Scientist: The target is an integrase DNA-binding domain-containing protein from Enterobacterales: MKLTDLAIKRAKPKEKTYTLADGNGLSLLIDTNGSKGWRYRYQFAGKTKMISLGIYPVVTLNEARTQGASIL

The starting nanobody, numbered sequentially, is: QVQLQESGGGLVQAGGSLRLSCAASGSIVEDNNMGWYRQAPGKQRELVAAITPTGNAIYANSVKGRFTISRDNAANTVYLQMNSLKPEDTAVYYCNVQEDEDGDYLEDYWGQGTQVTVSS

Colleague: All the structures and binding outcomes we discuss are computed rather than measured.

Scientist: Take I58V and G103N. The binder's Ile58, in CDR2, packs against target Leu53, Gln67 and Ile71; its Gly103, in CDR3, hydrogen-bonds through its backbone to target Arg41 and Thr48. True or false: this candidate binds less well than its parent, the starting design.

Colleague: True, it is predicted to bind less well, with no reliable pose. Asparagine may resist a backbone shape that glycine allows, though either substitution could be responsible.

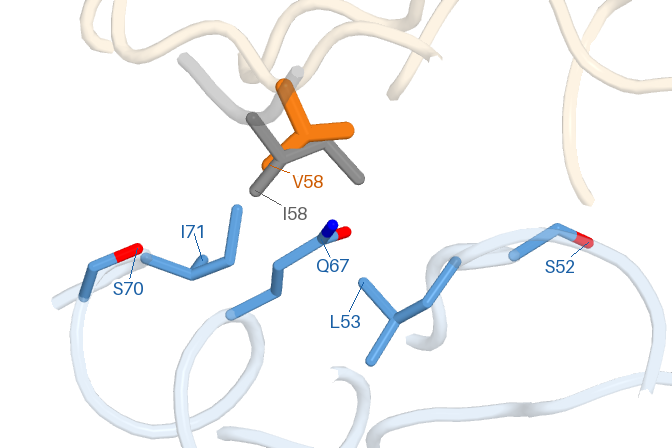
I58V near target Leu53, Gln67 and Ile71, with the old side chain gray, the new one orange and target residues blue. Only one of the repeated predictions is pictured each time, with dashes for its possible hydrogen bonds; some don't hold up in repeat predictions, and the text doesn't count them.

Scientist: The binder's Tyr59 backbone hydrogen-bonds to target Gln67. Its Asp100 salt-bridges target Lys49 and bonds to the Met50 backbone, while its Asp102 grazes Thr48. Are Y59P, D100R and D102T likely to reinforce the interaction?

Colleague: No, they likely undermine it, and the pose is uncertain. Proline lacks a backbone hydrogen to donate, and arginine may repel Lys49.

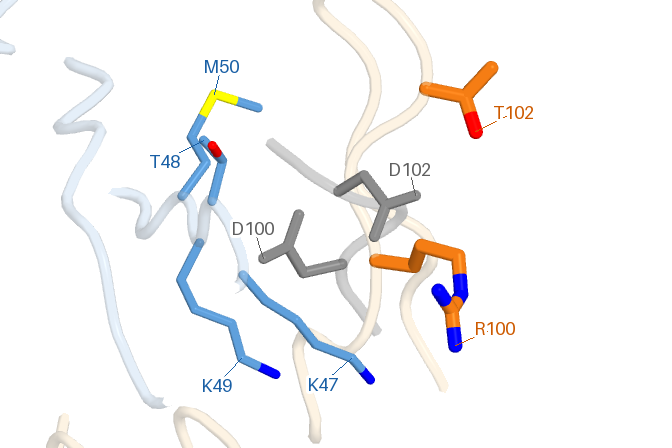
D100R and D102T near target Thr48, Lys49 and Met50.

Scientist: In CDR1, Asn33 bonds to the target's Met50 backbone and touches Ile51. Binder Thr52 skims target Tyr42, Ile51 and Ile71, and Asp102 skims Thr48. Would N33F, T52S and D102S make the binder stickier?

Colleague: No, likely less sticky. No dependable pose emerges, perhaps because phenylalanine cannot supply asparagine's side-chain hydrogen bond.

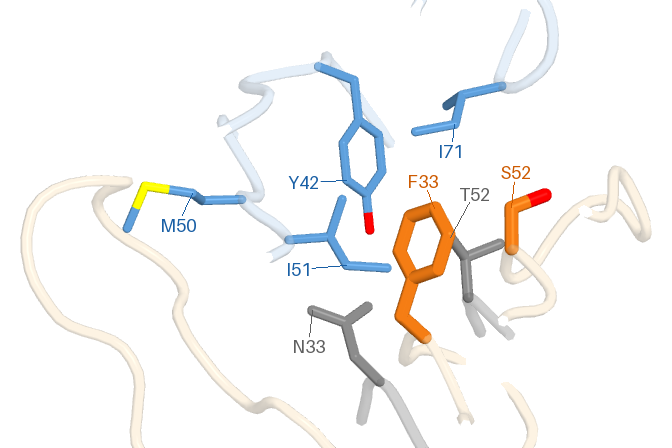
N33F and T52S beside target Tyr42, Met50, Ile51 and Ile71.

Scientist: In CDR3, Asp100 pairs with target Lys49, and Leu106 lies against target Met50, Ile51 and Ser52. Do D100Y and L106D cost us anything?

Colleague: Yes, predicted binding drops, and the new contacts are unclear. Removing a salt bridge and pressing a charge against nonpolar groups could both hurt.

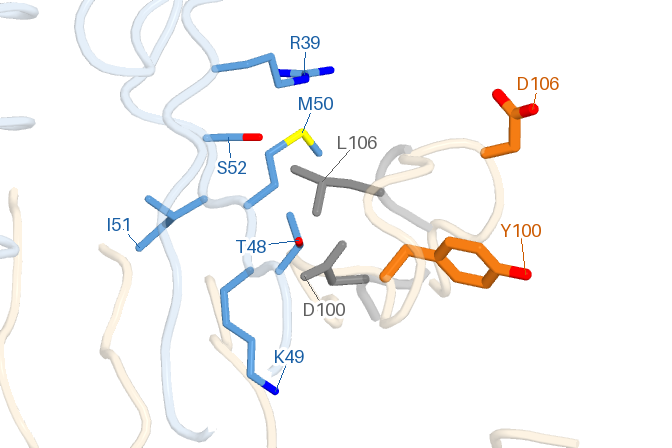
D100Y and L106D along target Lys49 through Ser52.

Scientist: D100P and L106M alter those same contacts with target Lys49 through Ser52. True or false: binding falls below the parent's.

Colleague: True, by prediction, and the placement is unreliable. Methionine stays hydrophobic, so I suspect proline, which removes the charge and constrains the loop, but their effects aren't separated.

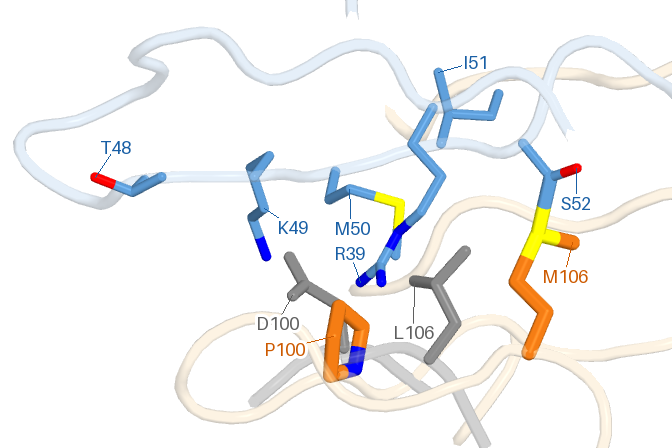
L106M and D100P beside target Lys49, Met50, Ile51 and Ser52.

Scientist: Binder Ala57 brushes target Ser70, Ile58 rests on target Leu53, Gln67 and Ile71, and Asp104 brushes target Arg41 and Met50. Is the interaction reinforced by A57N, I58H and D104W?

Colleague: No, likely undermined, with no trustworthy pose. All three side chains grow, so crowding is plausible.

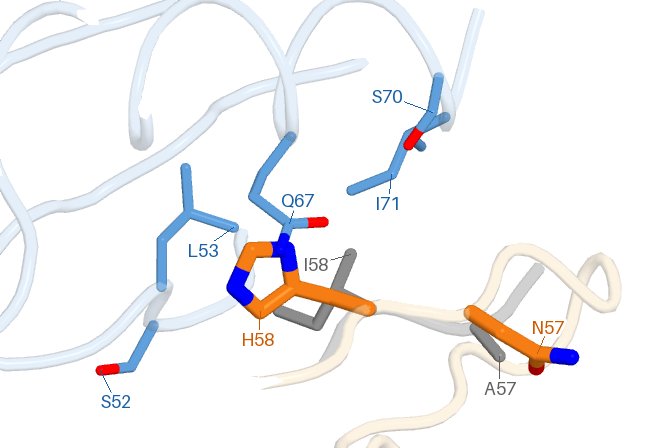
I58H and A57N, laid onto the parent's pose, near target Gln67, Ser70 and Ile71.

Scientist: N33V replaces the binder's link to the target's Met50 backbone, and T52F changes a light contact with target Tyr42, Ile51 and Ile71. Is this candidate stickier?

Colleague: No, likely less sticky, and its contacts are unresolved. Valine's side chain cannot hydrogen-bond, and phenylalanine may be too bulky here.

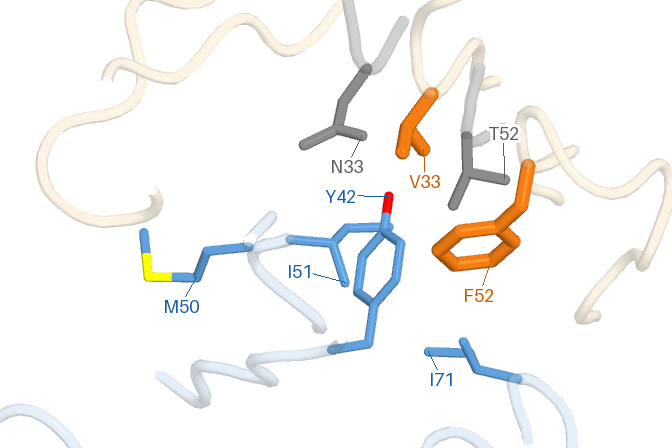
N33V and T52F near target Tyr42, Met50, Ile51 and Ile71.

Scientist: Binder Ile58 meets the target helix at Gln67 and Ile71, Asp100 holds target Lys49, and Tyr105 grazes target Met50. Is there a cost to I58Y, D100W and Y105F?

Colleague: Yes, modelled binding weakens, without a settled pose. Large rings at 58 and 100 may fit poorly, and tryptophan cannot keep the salt bridge.

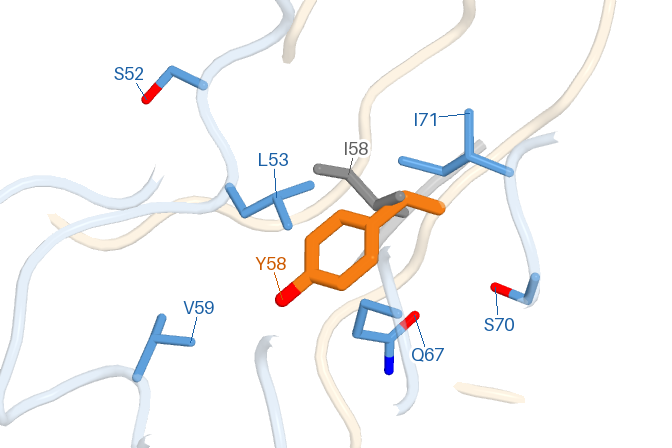
I58Y among target Leu53, Val59, Gln67 and Ile71.

Scientist: N33T, I58V and D102S change residues touching target Met50, the helix and, faintly, Thr48, respectively. True or false: the binder no longer binds as well.

Colleague: True, it is expected to bind less well. The pose is doubtful; threonine, though polar, may be too short to reproduce asparagine's bond.

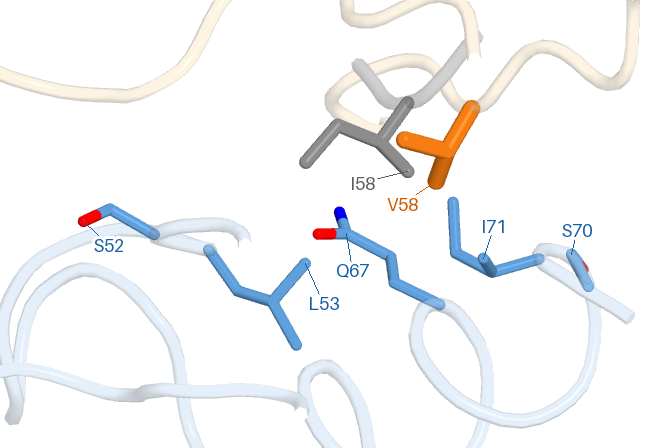
I58V beside target Leu53, Gln67 and Ile71.

Scientist: Binder Asn56 just reaches target Ile71, while Leu106 covers target Met50 through Ser52. Would N56Y and L106Q reinforce the interaction?

Colleague: No, they likely undermine it, leaving no convincing pose. Glutamine may be too polar for that patch, and tyrosine may crowd CDR2.

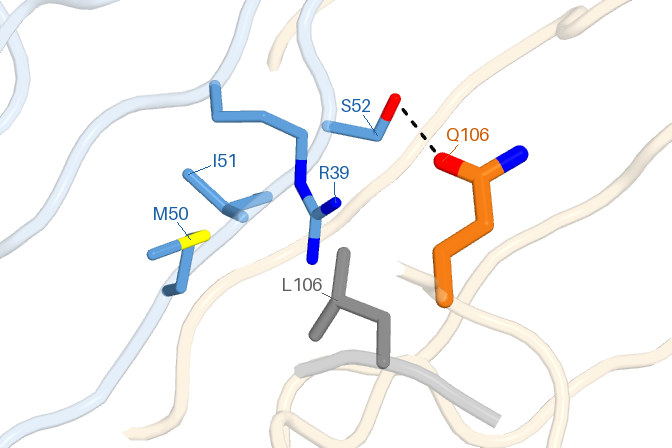
L106Q near target Arg39, Met50, Ile51 and Ser52.

Scientist: Binder Asn33 bonds to target Met50, Thr52 lightly meets target Tyr42, and Gly103 bonds to target Arg41 and Thr48. Do N33D, T52W and G103N make it stickier?

Colleague: No, likely less sticky, with uncertain placement. Aspartate cannot donate a hydrogen bond to a backbone carbonyl, and the other substitutions add bulk that may not fit.

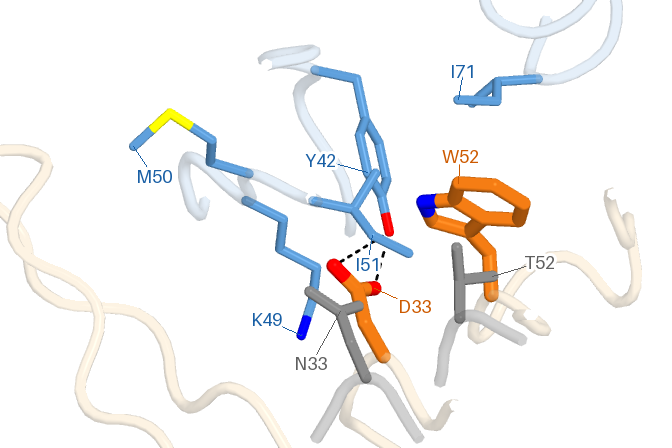
N33D and T52W near target Tyr42, Met50 and Ile51.

Scientist: Binder Pro53 grazes target Tyr42, and Ile58 sits against target Leu53, Gln67 and Ile71. Do P53G and I58D cost any binding?

Colleague: Yes, a loss is predicted, and no clear pose forms. Glycine may loosen CDR2, while aspartate would bring charge to a largely hydrophobic spot.

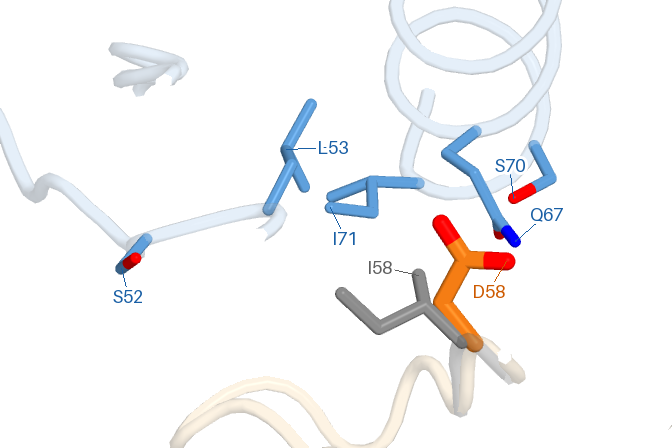
I58D, laid onto the parent's pose, near target Leu53, Gln67 and Ile71.

Scientist: Binder Tyr59 bonds through its backbone to target Gln67, and Tyr105 skims target Met50. True or false: Y59F with Y105S weakens binding.

Colleague: False; predicted binding is about the same, so the starting design remains the parent. Both contacts persist, and binder Asn56 gains a bond to the target's Ile71 backbone. Neither tyrosine's hydroxyl seems essential.

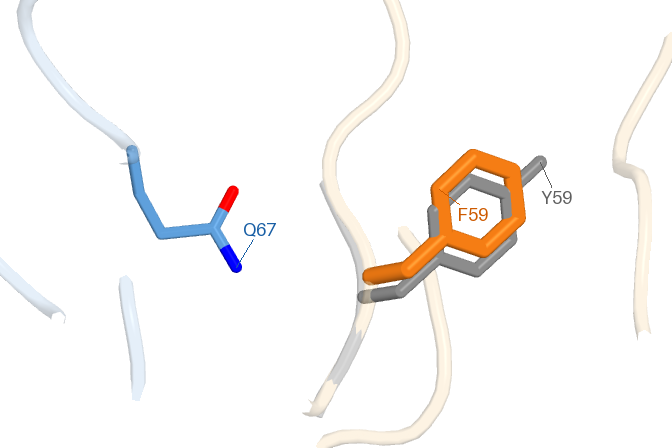
Y59F beside target Gln67.

Scientist: Binder Ile58 contacts target Leu53, Gln67 and Ile71, and Leu106 contacts target Met50 through Ser52. Is the interaction reinforced by I58A and L106I?

Colleague: Yes, likely greatly reinforced, and this becomes the parent. Ala58 keeps Gln67 and Ile71 but leaves Leu53, while Ile106 retains leucine's partners. Binder Thr52 now packs against target Ile71, Asn56 bonds to that residue's backbone, and the binder's Asp31 backbone bonds to target Lys49. Framework Leu47 loses target Gly54. Alanine may let CDR2 settle closer, and branched isoleucine may suit the target strand, but neither can be credited alone.

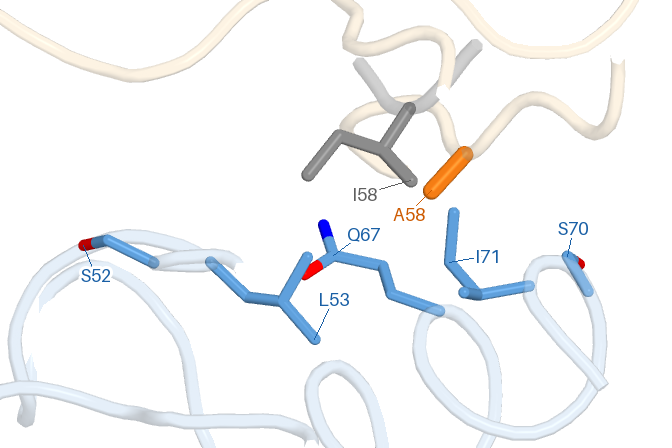
I58A near target Leu53, Gln67 and Ile71.

Scientist: In this parent, Pro53 nestles against target Tyr42, Phe44 and Lys49, and Tyr59 still bonds to target Gln67. Would P53L and Y59I make it stickier?

Colleague: No, likely less sticky. Leu53 keeps Phe44 and Lys49 but trades Tyr42 packing for a backbone hydrogen bond. Ile59 keeps its bond, while binder Asp31 loses its link to Lys49. Proline's rigid ring may fit this aromatic patch better.

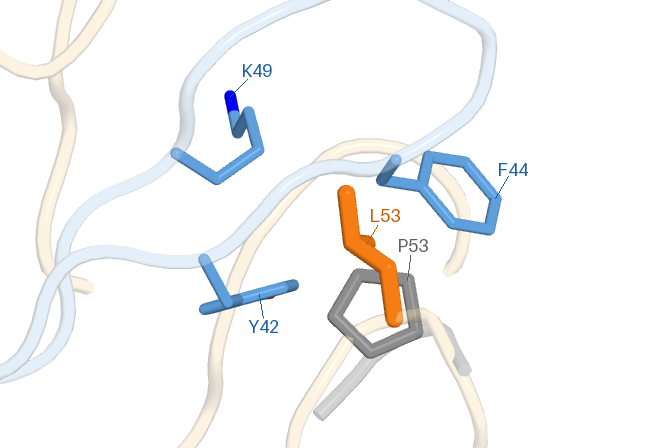
P53L beside target Tyr42, Phe44 and Lys49.

Scientist: Binder Thr52 presses on target Tyr42 and Ile71, and Ala57 brushes target Ser70 and Ile71. Do T52V and A57T cost us anything?

Colleague: No, predicted binding improves, and both enter the parent. The partners stay the same, so contacts alone don't explain it. Valine replaces a hydroxyl with a methyl, which may suit those hydrophobic neighbours, though Thr57 could contribute.

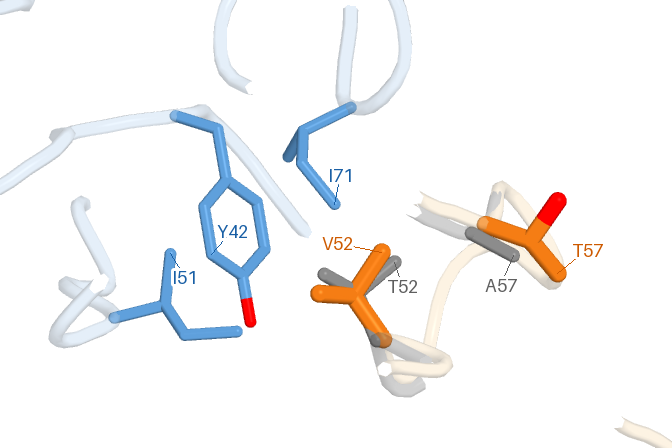
T52V and A57T near target Tyr42, Ile51 and Ile71.

Scientist: Binder Val52 leans on target Tyr42 and Ile71, and Pro53 on target Tyr42, Phe44 and Lys49. True or false: with V52T and P53N, binding falls short of the parent's.

Colleague: True, it is computed to bind less well. Thr52 keeps the same partners, but Asn53 exchanges proline's packing for a hydrogen bond to Tyr42. Binder Asp102 gains one to the target's Thr48 backbone. These bonds apparently don't repay the lost nonpolar contact.

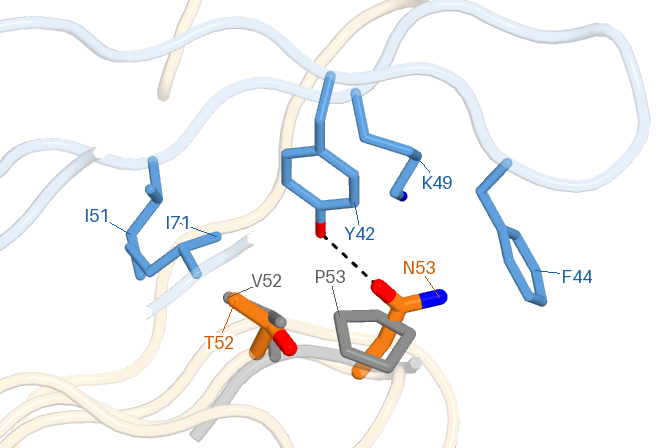
V52T and P53N among target Tyr42, Phe44, Lys49 and Ile71.

Scientist: Binder Asn56 touches target Ile71 and bonds to the Ile71 and Leu72 backbones; Gly103 bonds to target Arg41 and Thr48. Are N56Y and G103K likely to reinforce the interaction?

Colleague: No, they likely undermine it severely, and no credible pose remains. Tyrosine probably cannot reproduce the amide's bonds, and lysine may distort CDR3 or repel Arg41.

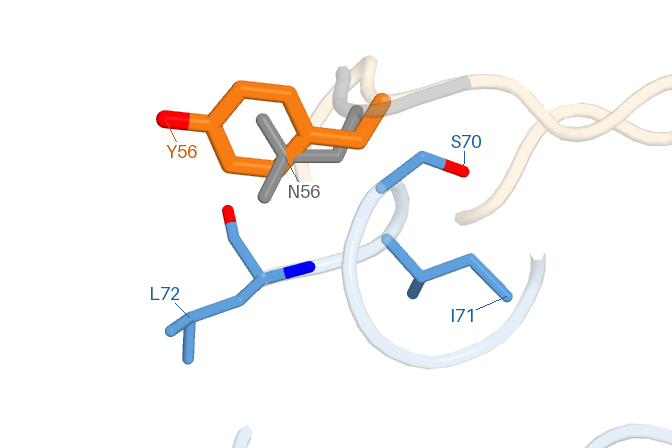
N56Y beside target Ser70, Ile71 and Leu72.

Scientist: The binder's Tyr59 backbone bonds to target Gln67, Asp104 grazes target Met50, and Asp108 has no lasting contact. Do Y59G, D104K and D108H make it stickier?

Colleague: Yes, likely stickier, and all three are kept. Gly59 retains the backbone bond, Lys104 still grazes Met50, and His108 brushes target Ser52. Binder Thr57 gains a backbone bond to target Ser70, while binder Asp31 loses its bond to Lys49. Glycine may let CDR2 adjust against the helix, but the charge changes could also matter.

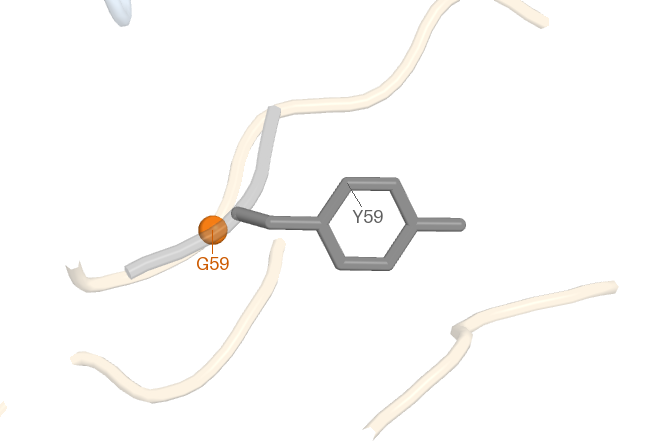
Y59G, with no target residue close enough to be drawn.

Scientist: Which design is best overall?

Colleague: The one carrying T52V, A57T, I58A, Y59G, D104K, L106I and D108H. It is predicted to bind far better than the start, with moderate confidence in its interface: QVQLQESGGGLVQAGGSLRLSCAASGSIVEDNNMGWYRQAPGKQRELVAAIVPTGNTAGANSVKGRFTISRDNAANTVYLQMNSLKPEDTAVYYCNVQEDEDGKYIEHYWGQGTQVTVSS

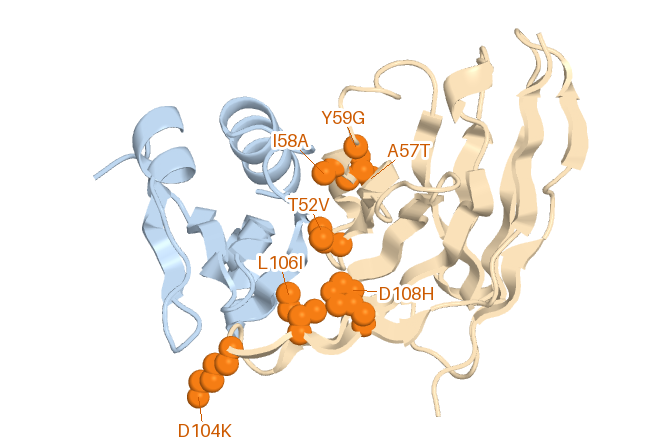
The final complex, with the target pale blue, the binder pale orange and side chains that differ from the start as orange spheres.

Scientist: What does this target want from a binder?

Colleague: Along the target strand from Thr48 to Ser52, the predictions favor hydrogen bonds to its backbone from binder Asn33, Gln98, Asp100 and Gly103, with Asp100 also pairing with Lys49 and Ile106 supplying hydrophobic packing.

In CDR2, they favor compact nonpolar side chains: Val52 and Pro53 at the target's Tyr42 and Phe44 patch, and Ala58 against the helix. Binder Asn56 offers an amide to the target's Ile71 and Leu72 backbones, while positions 57 and 59 bond through their own backbones. Framework Leu47 and Asn61 add contacts with target Leu53 and Glu63.

They disfavor aromatic rings at binder positions 52, 56 and 58, polar residues at 106, and replacing Asn33, Pro53, Asp100 or Gly103. Every candidate combines substitutions, so these single-position preferences remain inferences.